The target is bacterial molybdopterin-guanine dinucleotide biosynthesis protein A: MLKDLVEAAPLDGYRVRLRFEDGIEGELDLATIIHFEGVFAPLKDLVRFRELAVHPDLGTIYWPNGADLDPVVLYTRITGAPLPKYEAKAIH

The starting binder is a nanobody: QVQLQESGGGLVQPGGSLRLSCTASESSVLILRMGWYRQISGKERELVARIYLLRDVTDYSDSVKGRFTITRDNTKNTVYLQMNSLKRGDTAVYYCNALIYEDDRESYIWGQGTQVTVSS

Computed backbone of the complex, before any changes:
């Protein structure tokens, strides 16, 4: 169900190519996913944005300043699958 | 709208402990991750600790590993930061934050911040 991100490569602008552990690949424009404020605000600068990497323990994109994105959201955006709906407010 | 309510900051001597708490308000918005960042005077905000709620995974900055512990109470939409063995270098404003998913976007929301001062 939950798939880790295994590769990420920056493309032009805020676009990235992603590959997940199950072999699913896709490109996303992260400007459609990121709200550039708070810890995301420095990433509006493309020099900073292109410093992205895949976190080996978290399996998602992260940046040196600690900003991150949730891998489940990225996967659902590429595949068109719905997000898990089990708990909007809390998880057990 | 999700709002974050923080508590627990204060003044403490080196070697002391504090416990911060942060409660997310009820909302239809999916909360993906909760965590703590801090801003040391003159520096950018930096990660302290975070917990990913869907995957139940925690992450800590190197500077706090072994001294700080993040925990959650899912029945209360609350996370806690237990800060032990505090050092003068831990003096900062500590911000609760959440990564939320709404309208096809991930965004951070922030608490008001609470001052932690470690001074002899």
């Amino acid at each position: 169900m939950l798939k880790d991100l295994v590769e990420a490569a920056p493309l032009d602008g805020y676009r990235v190519r992603l590959r997940f552990e199950d072999g699913i690949e896709g490109e996303l424009d992260l400007a459609t996913i990121i709200h550039f404020e708070g810890v995301f605000a420095p990433l509006k600068d493309l020099v900073r944005f292109r410093e992205l990497a895949v976190h080996p323990d978290l399996g998602t994109i992260y940046w040196p300043n600690g900003a991150d994105l949730d891998p489940v959201v990225l996967y659902t955006r590429i595949t068109g699958a719905p997000l898990p709906k089990y708990e909007a407010k809390a998880i057990h | 709208q999700v709002q974050l309510q923080e508590s627990g900051g204060g003044l403490v001597q080196p070697g002391g402990s504090l416990r911060l708490s942060c409660t997310a308000s009820e909302s239809s918005v999916l909360i993906l991750r909760m965590g703590w960042y801090r801003q040391i005077s003159g520096k950018e905000r930096e990660l302290v600790a975070r917990i990913y709620l869907l995957r139940d995974v925690t992450d800590y900055s190197d500077s706090v590993k072994g001294r700080f512990t993040i925990t959650r109470d899912n029945t209360k939409n609350t996370v806690y930061l237990q800060m032990n063995s505090l050092k003068r270098g831990d003096t900062a404003v500590y911000y609760c934050n959440a990564l939320i998913y709404e309208d096809d976007r991930e965004s951070y929301i922030w608490g008001q911040g609470t001052q932690v001062t470690v001074s002899s």

The target site combines acidic residues (Asp4, Asp68, Asp70), hydrophobic side chains (including Val39, Phe40, Leu58 and Val73) and the backbone around Ile33. Numbering is sequential along each chain, with no antibody scheme. All structures and binding effects are computed, not measured. Each variant is built on and compared with the incumbent, the best design so far.

## Variant 1

Swap in L32I, L99T, R105S and Y108R, and the nanobody ends up a weaker predicted binder. Leu32 in the CDR1 loop and the other three in CDR3 all touch the target in the incumbent, with Leu99 and Tyr108 covering the target's Phe40. The variant has no reliable pose, so the cause stays unresolved and the starting design remains.

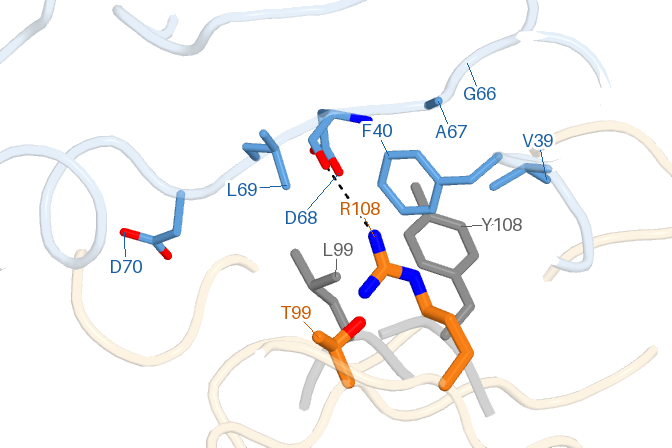
Y108R and L99T near target Val39, Phe40 and Asp68, with old side chains gray, new ones orange and target residues blue. Each close-up shows one of several predicted models, with close polar atoms joined by dashes; only those that persist from model to model count as bonds in the text.

## Variant 2

The E26I, I31T, L32Q and D59S variant is set against the incumbent, and its predicted binding is about the same. In CDR1, Ile26 newly reaches target Ala88, Thr31 grazes target Tyr86, and Gln32 gives up target Val73 but hydrogen-bonds to Asp70. Ser59 in CDR2 adds a hydrogen bond to target His55. Gains and losses may cancel, and nothing is kept.

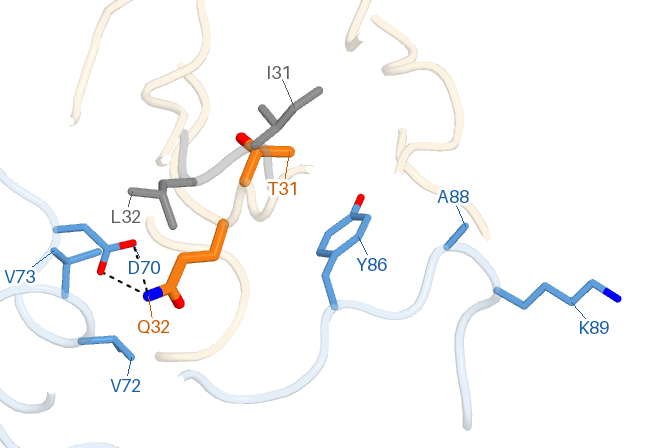
L32Q and I31T near target Asp70, Val73 and Tyr86.

## Variant 3

The R50I, V57F, Y101F and R105H variant is expected to lose affinity and is dropped. In CDR2, Ile50 cannot make arginine's salt bridge to target Asp68, and Phe57 enlarges a marginal contact residue. The CDR3 replacements alter side chains lying against target Val73 and Ile33. Without a dependable model of the complex, none can be singled out.

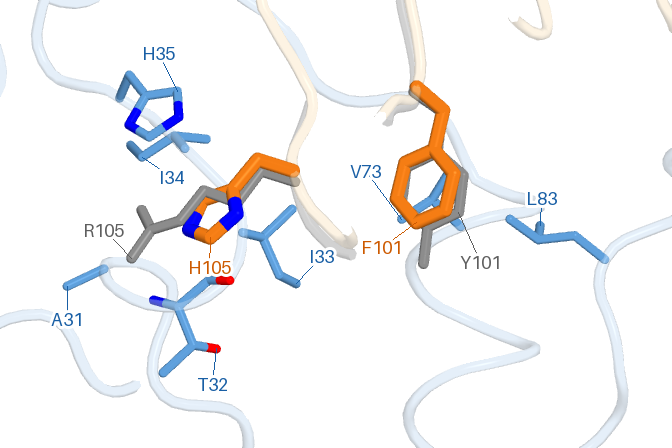
R105H and Y101F near target Ile33, Val73 and Leu83.

## Variant 4

The predicted effect of Y108D is stronger binding, and the variant becomes the incumbent. In CDR3, tyrosine covers target Val39 and Phe40 and hydrogen-bonds to Asp68. Aspartate keeps only Val39, adding a hydrogen bond to its backbone. Binder Tyr52 and Arg55 also reach target Thr60 and Leu2, respectively. These additions may help, though the contacts do not clearly explain why they outweigh the losses.

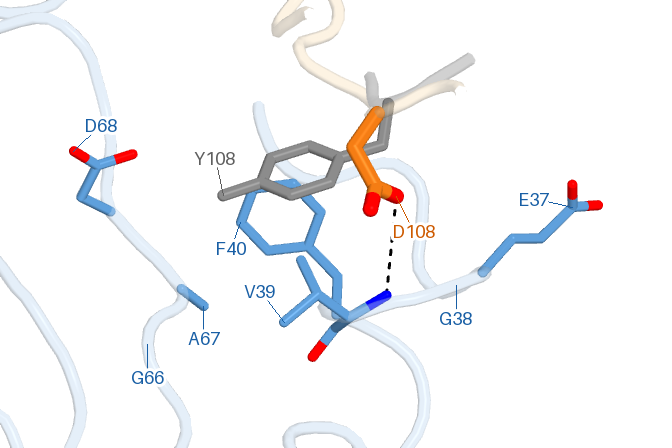
Y108D near target Val39, Phe40 and Asp68.

## Variant 5

E106Q is predicted to be unfavorable for binding and is not kept. This CDR3 residue pairs its backbone with target Ile33 and His35, and glutamine preserves that pairing. Side-chain contact with target Ile33 and Val73 disappears, however, suggesting that the neutral amide sits differently from the similarly sized carboxylate.

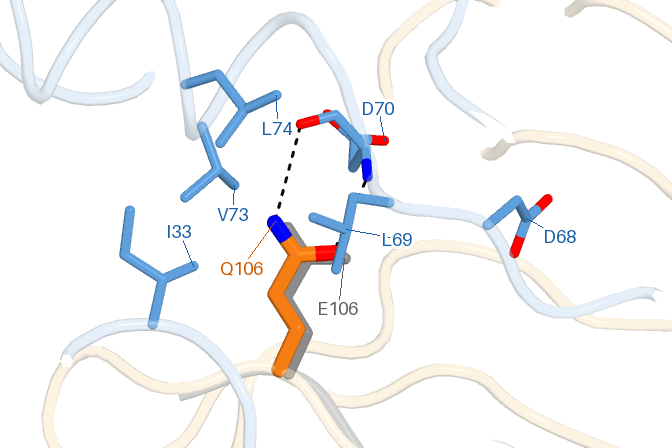
E106Q near target Ile33, Leu69, Asp70 and Val73.

## Variant 6

Swap in S28T, R33N, E106Q and D108Y, and the binder is modelled as weaker, so it is set aside. In CDR1, position 28 stays clear of the target, while Asn33 reduces a salt bridge with target Asp68 to a hydrogen bond. Tyr108 recovers target Phe40, but Gln106 loses its backbone pairing with target His35. E106Q, already unfavorable alone, plausibly contributes.

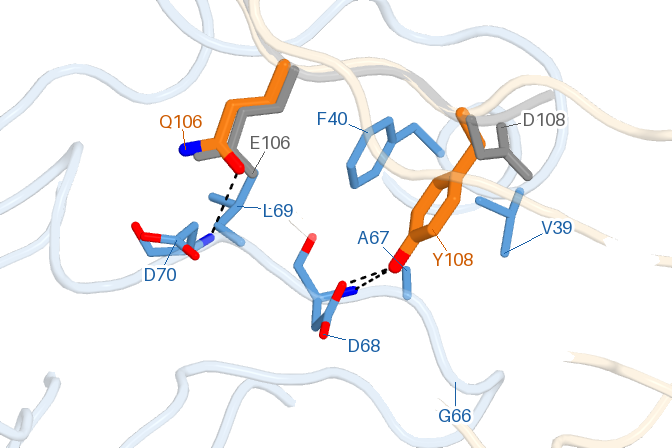
E106Q and D108Y near target Phe40, Asp68 and Asp70.

## Variant 7

The Y52L variant is set against the incumbent, and its computed binding is superior. In CDR2, tyrosine touches target Thr60 and hydrogen-bonds to Asp68, whereas leucine settles against target Leu58 and Pro71. Binder Arg50 also reaches Leu58, and binder Asp59 hydrogen-bonds to target His55. A smaller aliphatic side chain seems to suit this nonpolar patch. Leu52 is carried forward alongside Asp108.

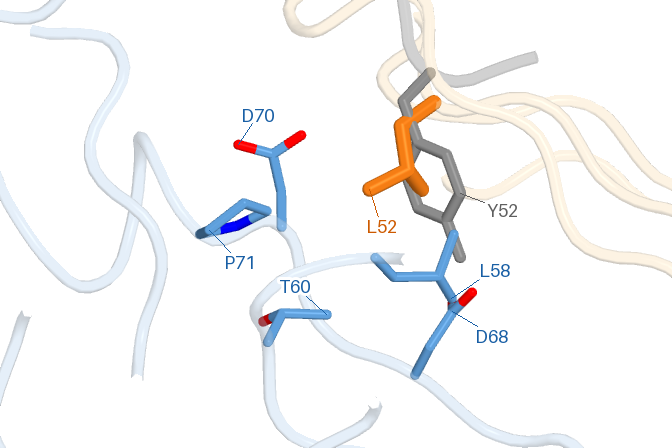
Y52L near target Leu58, Asp68 and Pro71.

## Variant 8

The I31L, L32T, R105K and E106R variant is expected to lose a great deal of affinity and is discarded. The CDR1 replacements alter a peripheral residue and the leucine resting on target Val73. The CDR3 pair changes the segment alongside target Ile33, reversing the charge at binder position 106. No trustworthy pose emerges to separate their effects.

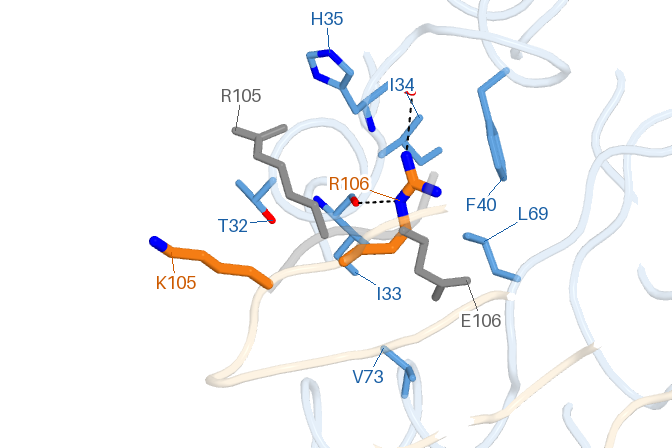
E106R and R105K near target Ile33, His35 and Leu69.

## Variant 9

The expected effect of R105K is binding that is neither stronger nor weaker. The CDR3 arginine hydrogen-bonds to the backbone of target Ala31 and Ile34, while lysine simply lies against target Thr32 and Ile33. Those hydrogen bonds therefore appear dispensable. The incumbent keeps its arginine.

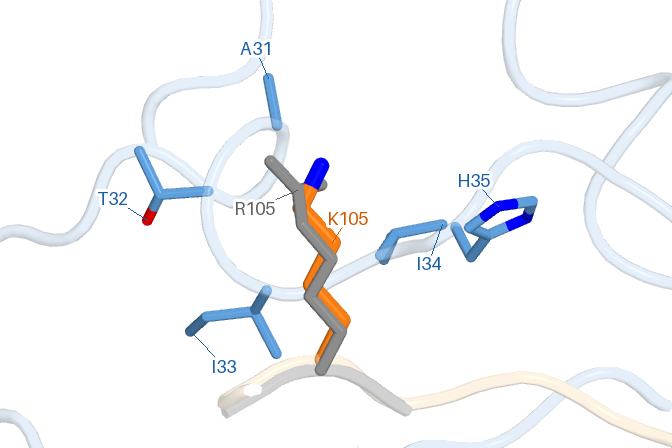
R105K near target Ala31, Thr32, Ile33 and Ile34.

## Variant 10

L99K is predicted to be unfavorable for binding and is not adopted. In CDR3, lysine retains leucine's contact with target Phe40, gives up Leu69 and forms a salt bridge with Asp68. Meanwhile, binder Asp108 loses its hydrogen bond to target Val39, and binder Glu106 leaves target Val73. In this setting, the new ion pair apparently fails to repay the disturbance.

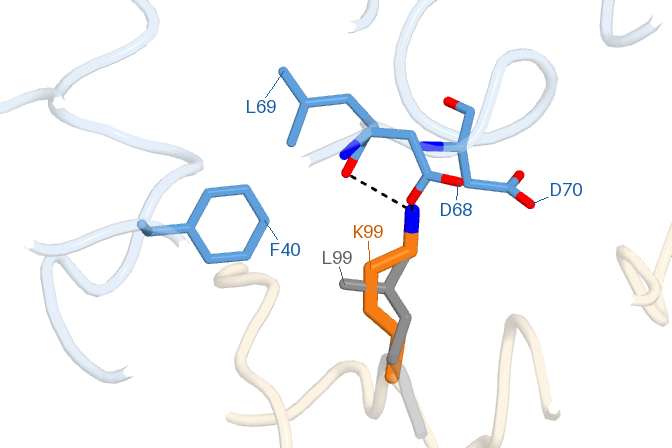
L99K near target Phe40, Asp68 and Leu69.

## Variant 11

Swap in L32I and the nanobody ends up a much weaker predicted binder, so leucine stays. This CDR1 leucine spans target Asp70 and Val73, but isoleucine reaches only Asp70. Framework Trp110 of the binder also loses target Val39. Since both isomers are hydrophobic, shape is the probable cause, with branching close to the backbone fitting poorly.

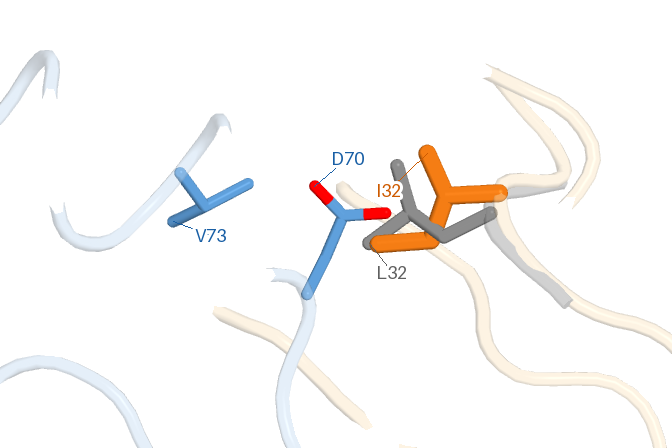
L32I near target Asp70 and Val73.

## Variant 12

The S28T variant is set against the incumbent, and its modelled binding is indistinguishable. Neither side chain makes lasting contact with the target from this CDR1 position, so the extra methyl group presumably has nothing to act on. Serine remains.

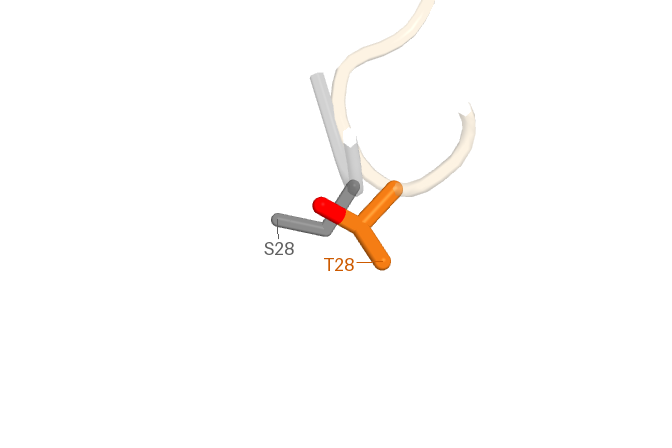
S28T, with no target residue close enough to be drawn.

## Variant 13

The R50H variant is expected to lose affinity and is rejected. The CDR2 arginine forms a salt bridge with target Asp68, hydrogen-bonds to the Gly66 backbone and touches Leu58. Histidine manages only a hydrogen bond to Asp68. Being shorter and mostly uncharged, it probably cannot serve these neighbors together.

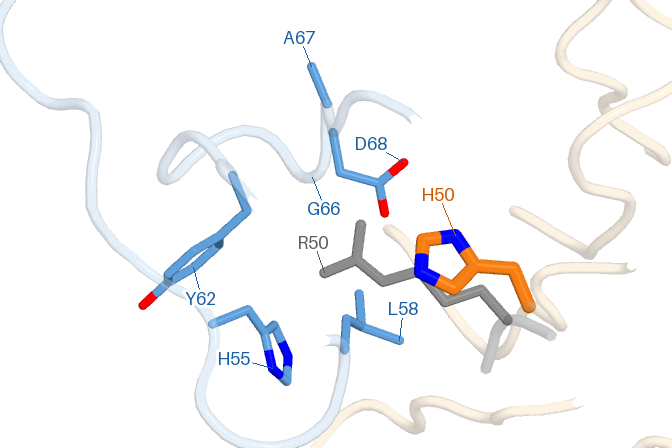
R50H near target Leu58, Gly66 and Asp68.

## Variant 14

The predicted effect of R33I is much weaker binding, so arginine is retained. The salt bridge from CDR1 to target Asp68 gives way to a glancing contact, and binder Tyr37 and Arg50 both lose hydrogen bonds to the target's Gly66 backbone. Arg33 seems both to offset the acidic charge and to steady the surrounding network.

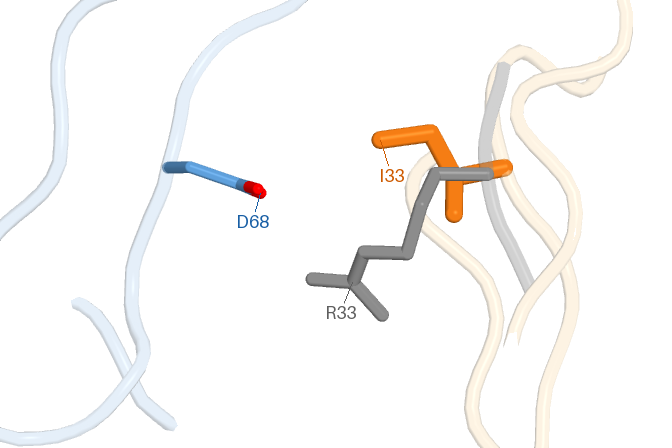
R33I near target Asp68.

## Variant 15

L99Y, D104V, R105W and E106Q together are predicted to be strongly unfavorable for binding, and none is kept. Within CDR3, Tyr99 trades target Leu69 for Val39 and Asp68, and Val104 preserves a backbone hydrogen bond to target Arg77. Trp105 covers target Thr32 through His35 without arginine's hydrogen bonds. Gln106 again loses side-chain contact with target Ile33, a possible contributor, though the group's effects cannot be separated.

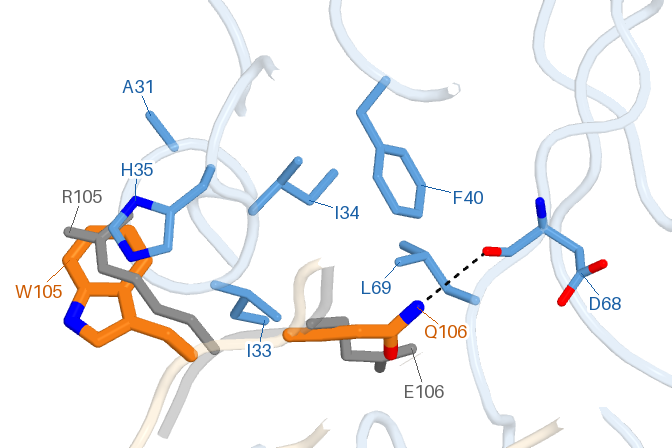
E106Q and R105W near target Ile33, His35 and Leu69.

## Variant 16

Swap in L99K, R105K, S107M and D108Y, and the nanobody ends up a stronger predicted binder and the new incumbent. In CDR3, Lys99 forms a salt bridge with target Asp68, Lys105 runs along target Thr32 to His35, and Met107 takes over serine's contact with His35. The restored Tyr108 covers target Val39, Phe40 and Ala67.

Alone, L99K was unfavorable and R105K neutral, while the reverse of D108Y was favorable. Lys99 may work better beside tyrosine than aspartate, or Met107 may supply the gain, but no variant isolates either explanation.

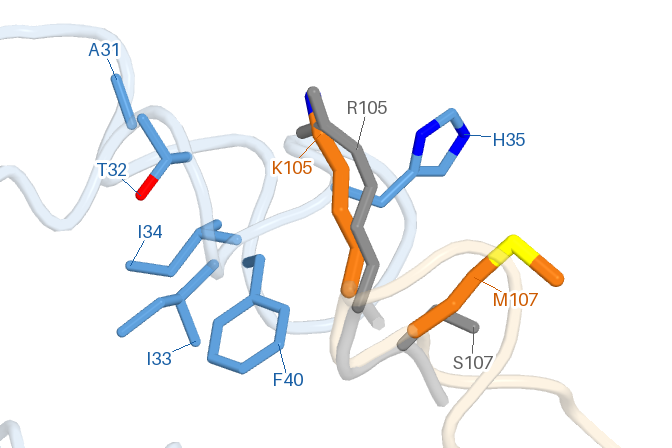
R105K and S107M near target Thr32, Ile33 and His35.

## Variant 17

The E106Q variant is set against the incumbent, and its predicted binding is far inferior, so glutamate stays. The CDR3 backbone pairing survives, but the side chain again loses target Ile33, and binder Tyr101 loses its hydrogen bond to target Arg77. Glutamate may help position the loop, although these modest changes do not fully explain so large a drop.

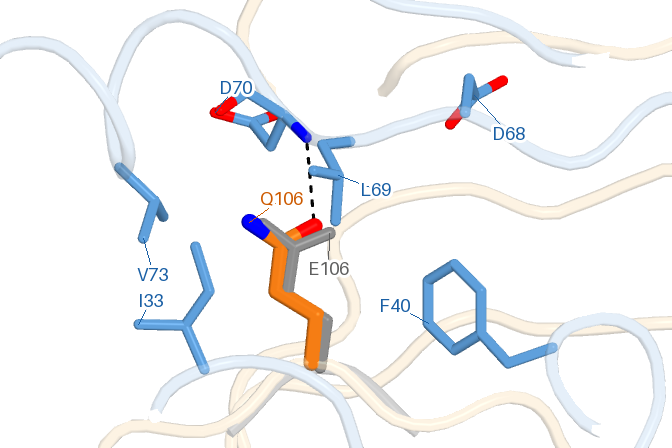
E106Q near target Ile33, Phe40 and Asp70.

## What the predictions favor

The best design overall is variant 16, which carries Y52L, L99K, R105K and S107M relative to the start and has a confidently modelled interface with far stronger predicted binding: QVQLQESGGGLVQPGGSLRLSCTASESSVLILRMGWYRQISGKERELVARILLLRDVTDYSDSVKGRFTITRDNTKNTVYLQMNSLKRGDTAVYYCNAKIYEDDKEMYIWGQGTQVTVSS

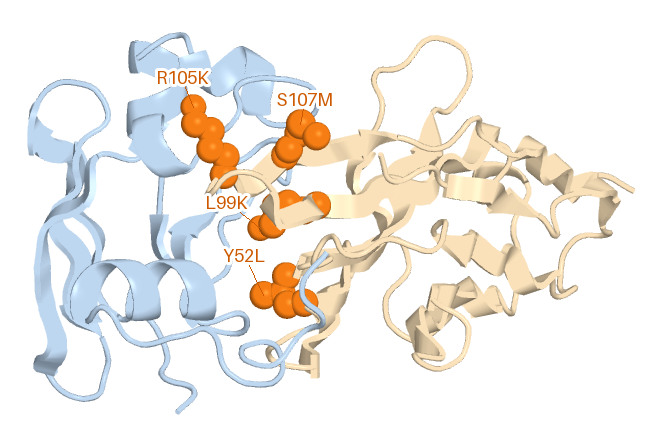
The final complex, with the target pale blue, the binder pale orange and side chains that differ from the start as orange spheres.

The predictions favor long, positive side chains around target Asp68, especially binder Arg33 and Arg50. They also favor Glu106 in the CDR3 segment that pairs with target Ile33 and His35, Leu32 against target Val73, and leucine over tyrosine at binder position 52, beside target Leu58.

Binder positions 99 and 108, near target Val39 and Phe40, appear to depend on context, with Lys99 favored only in the combination that includes Met107 and Tyr108. Binder position 105 accepts arginine or lysine, and position 28 accepts serine or threonine. The replacements to avoid are those that remove the charge at binder positions 33, 50 or 106, or put isoleucine at 32. Even a conservative change can carry a large predicted cost at this interface.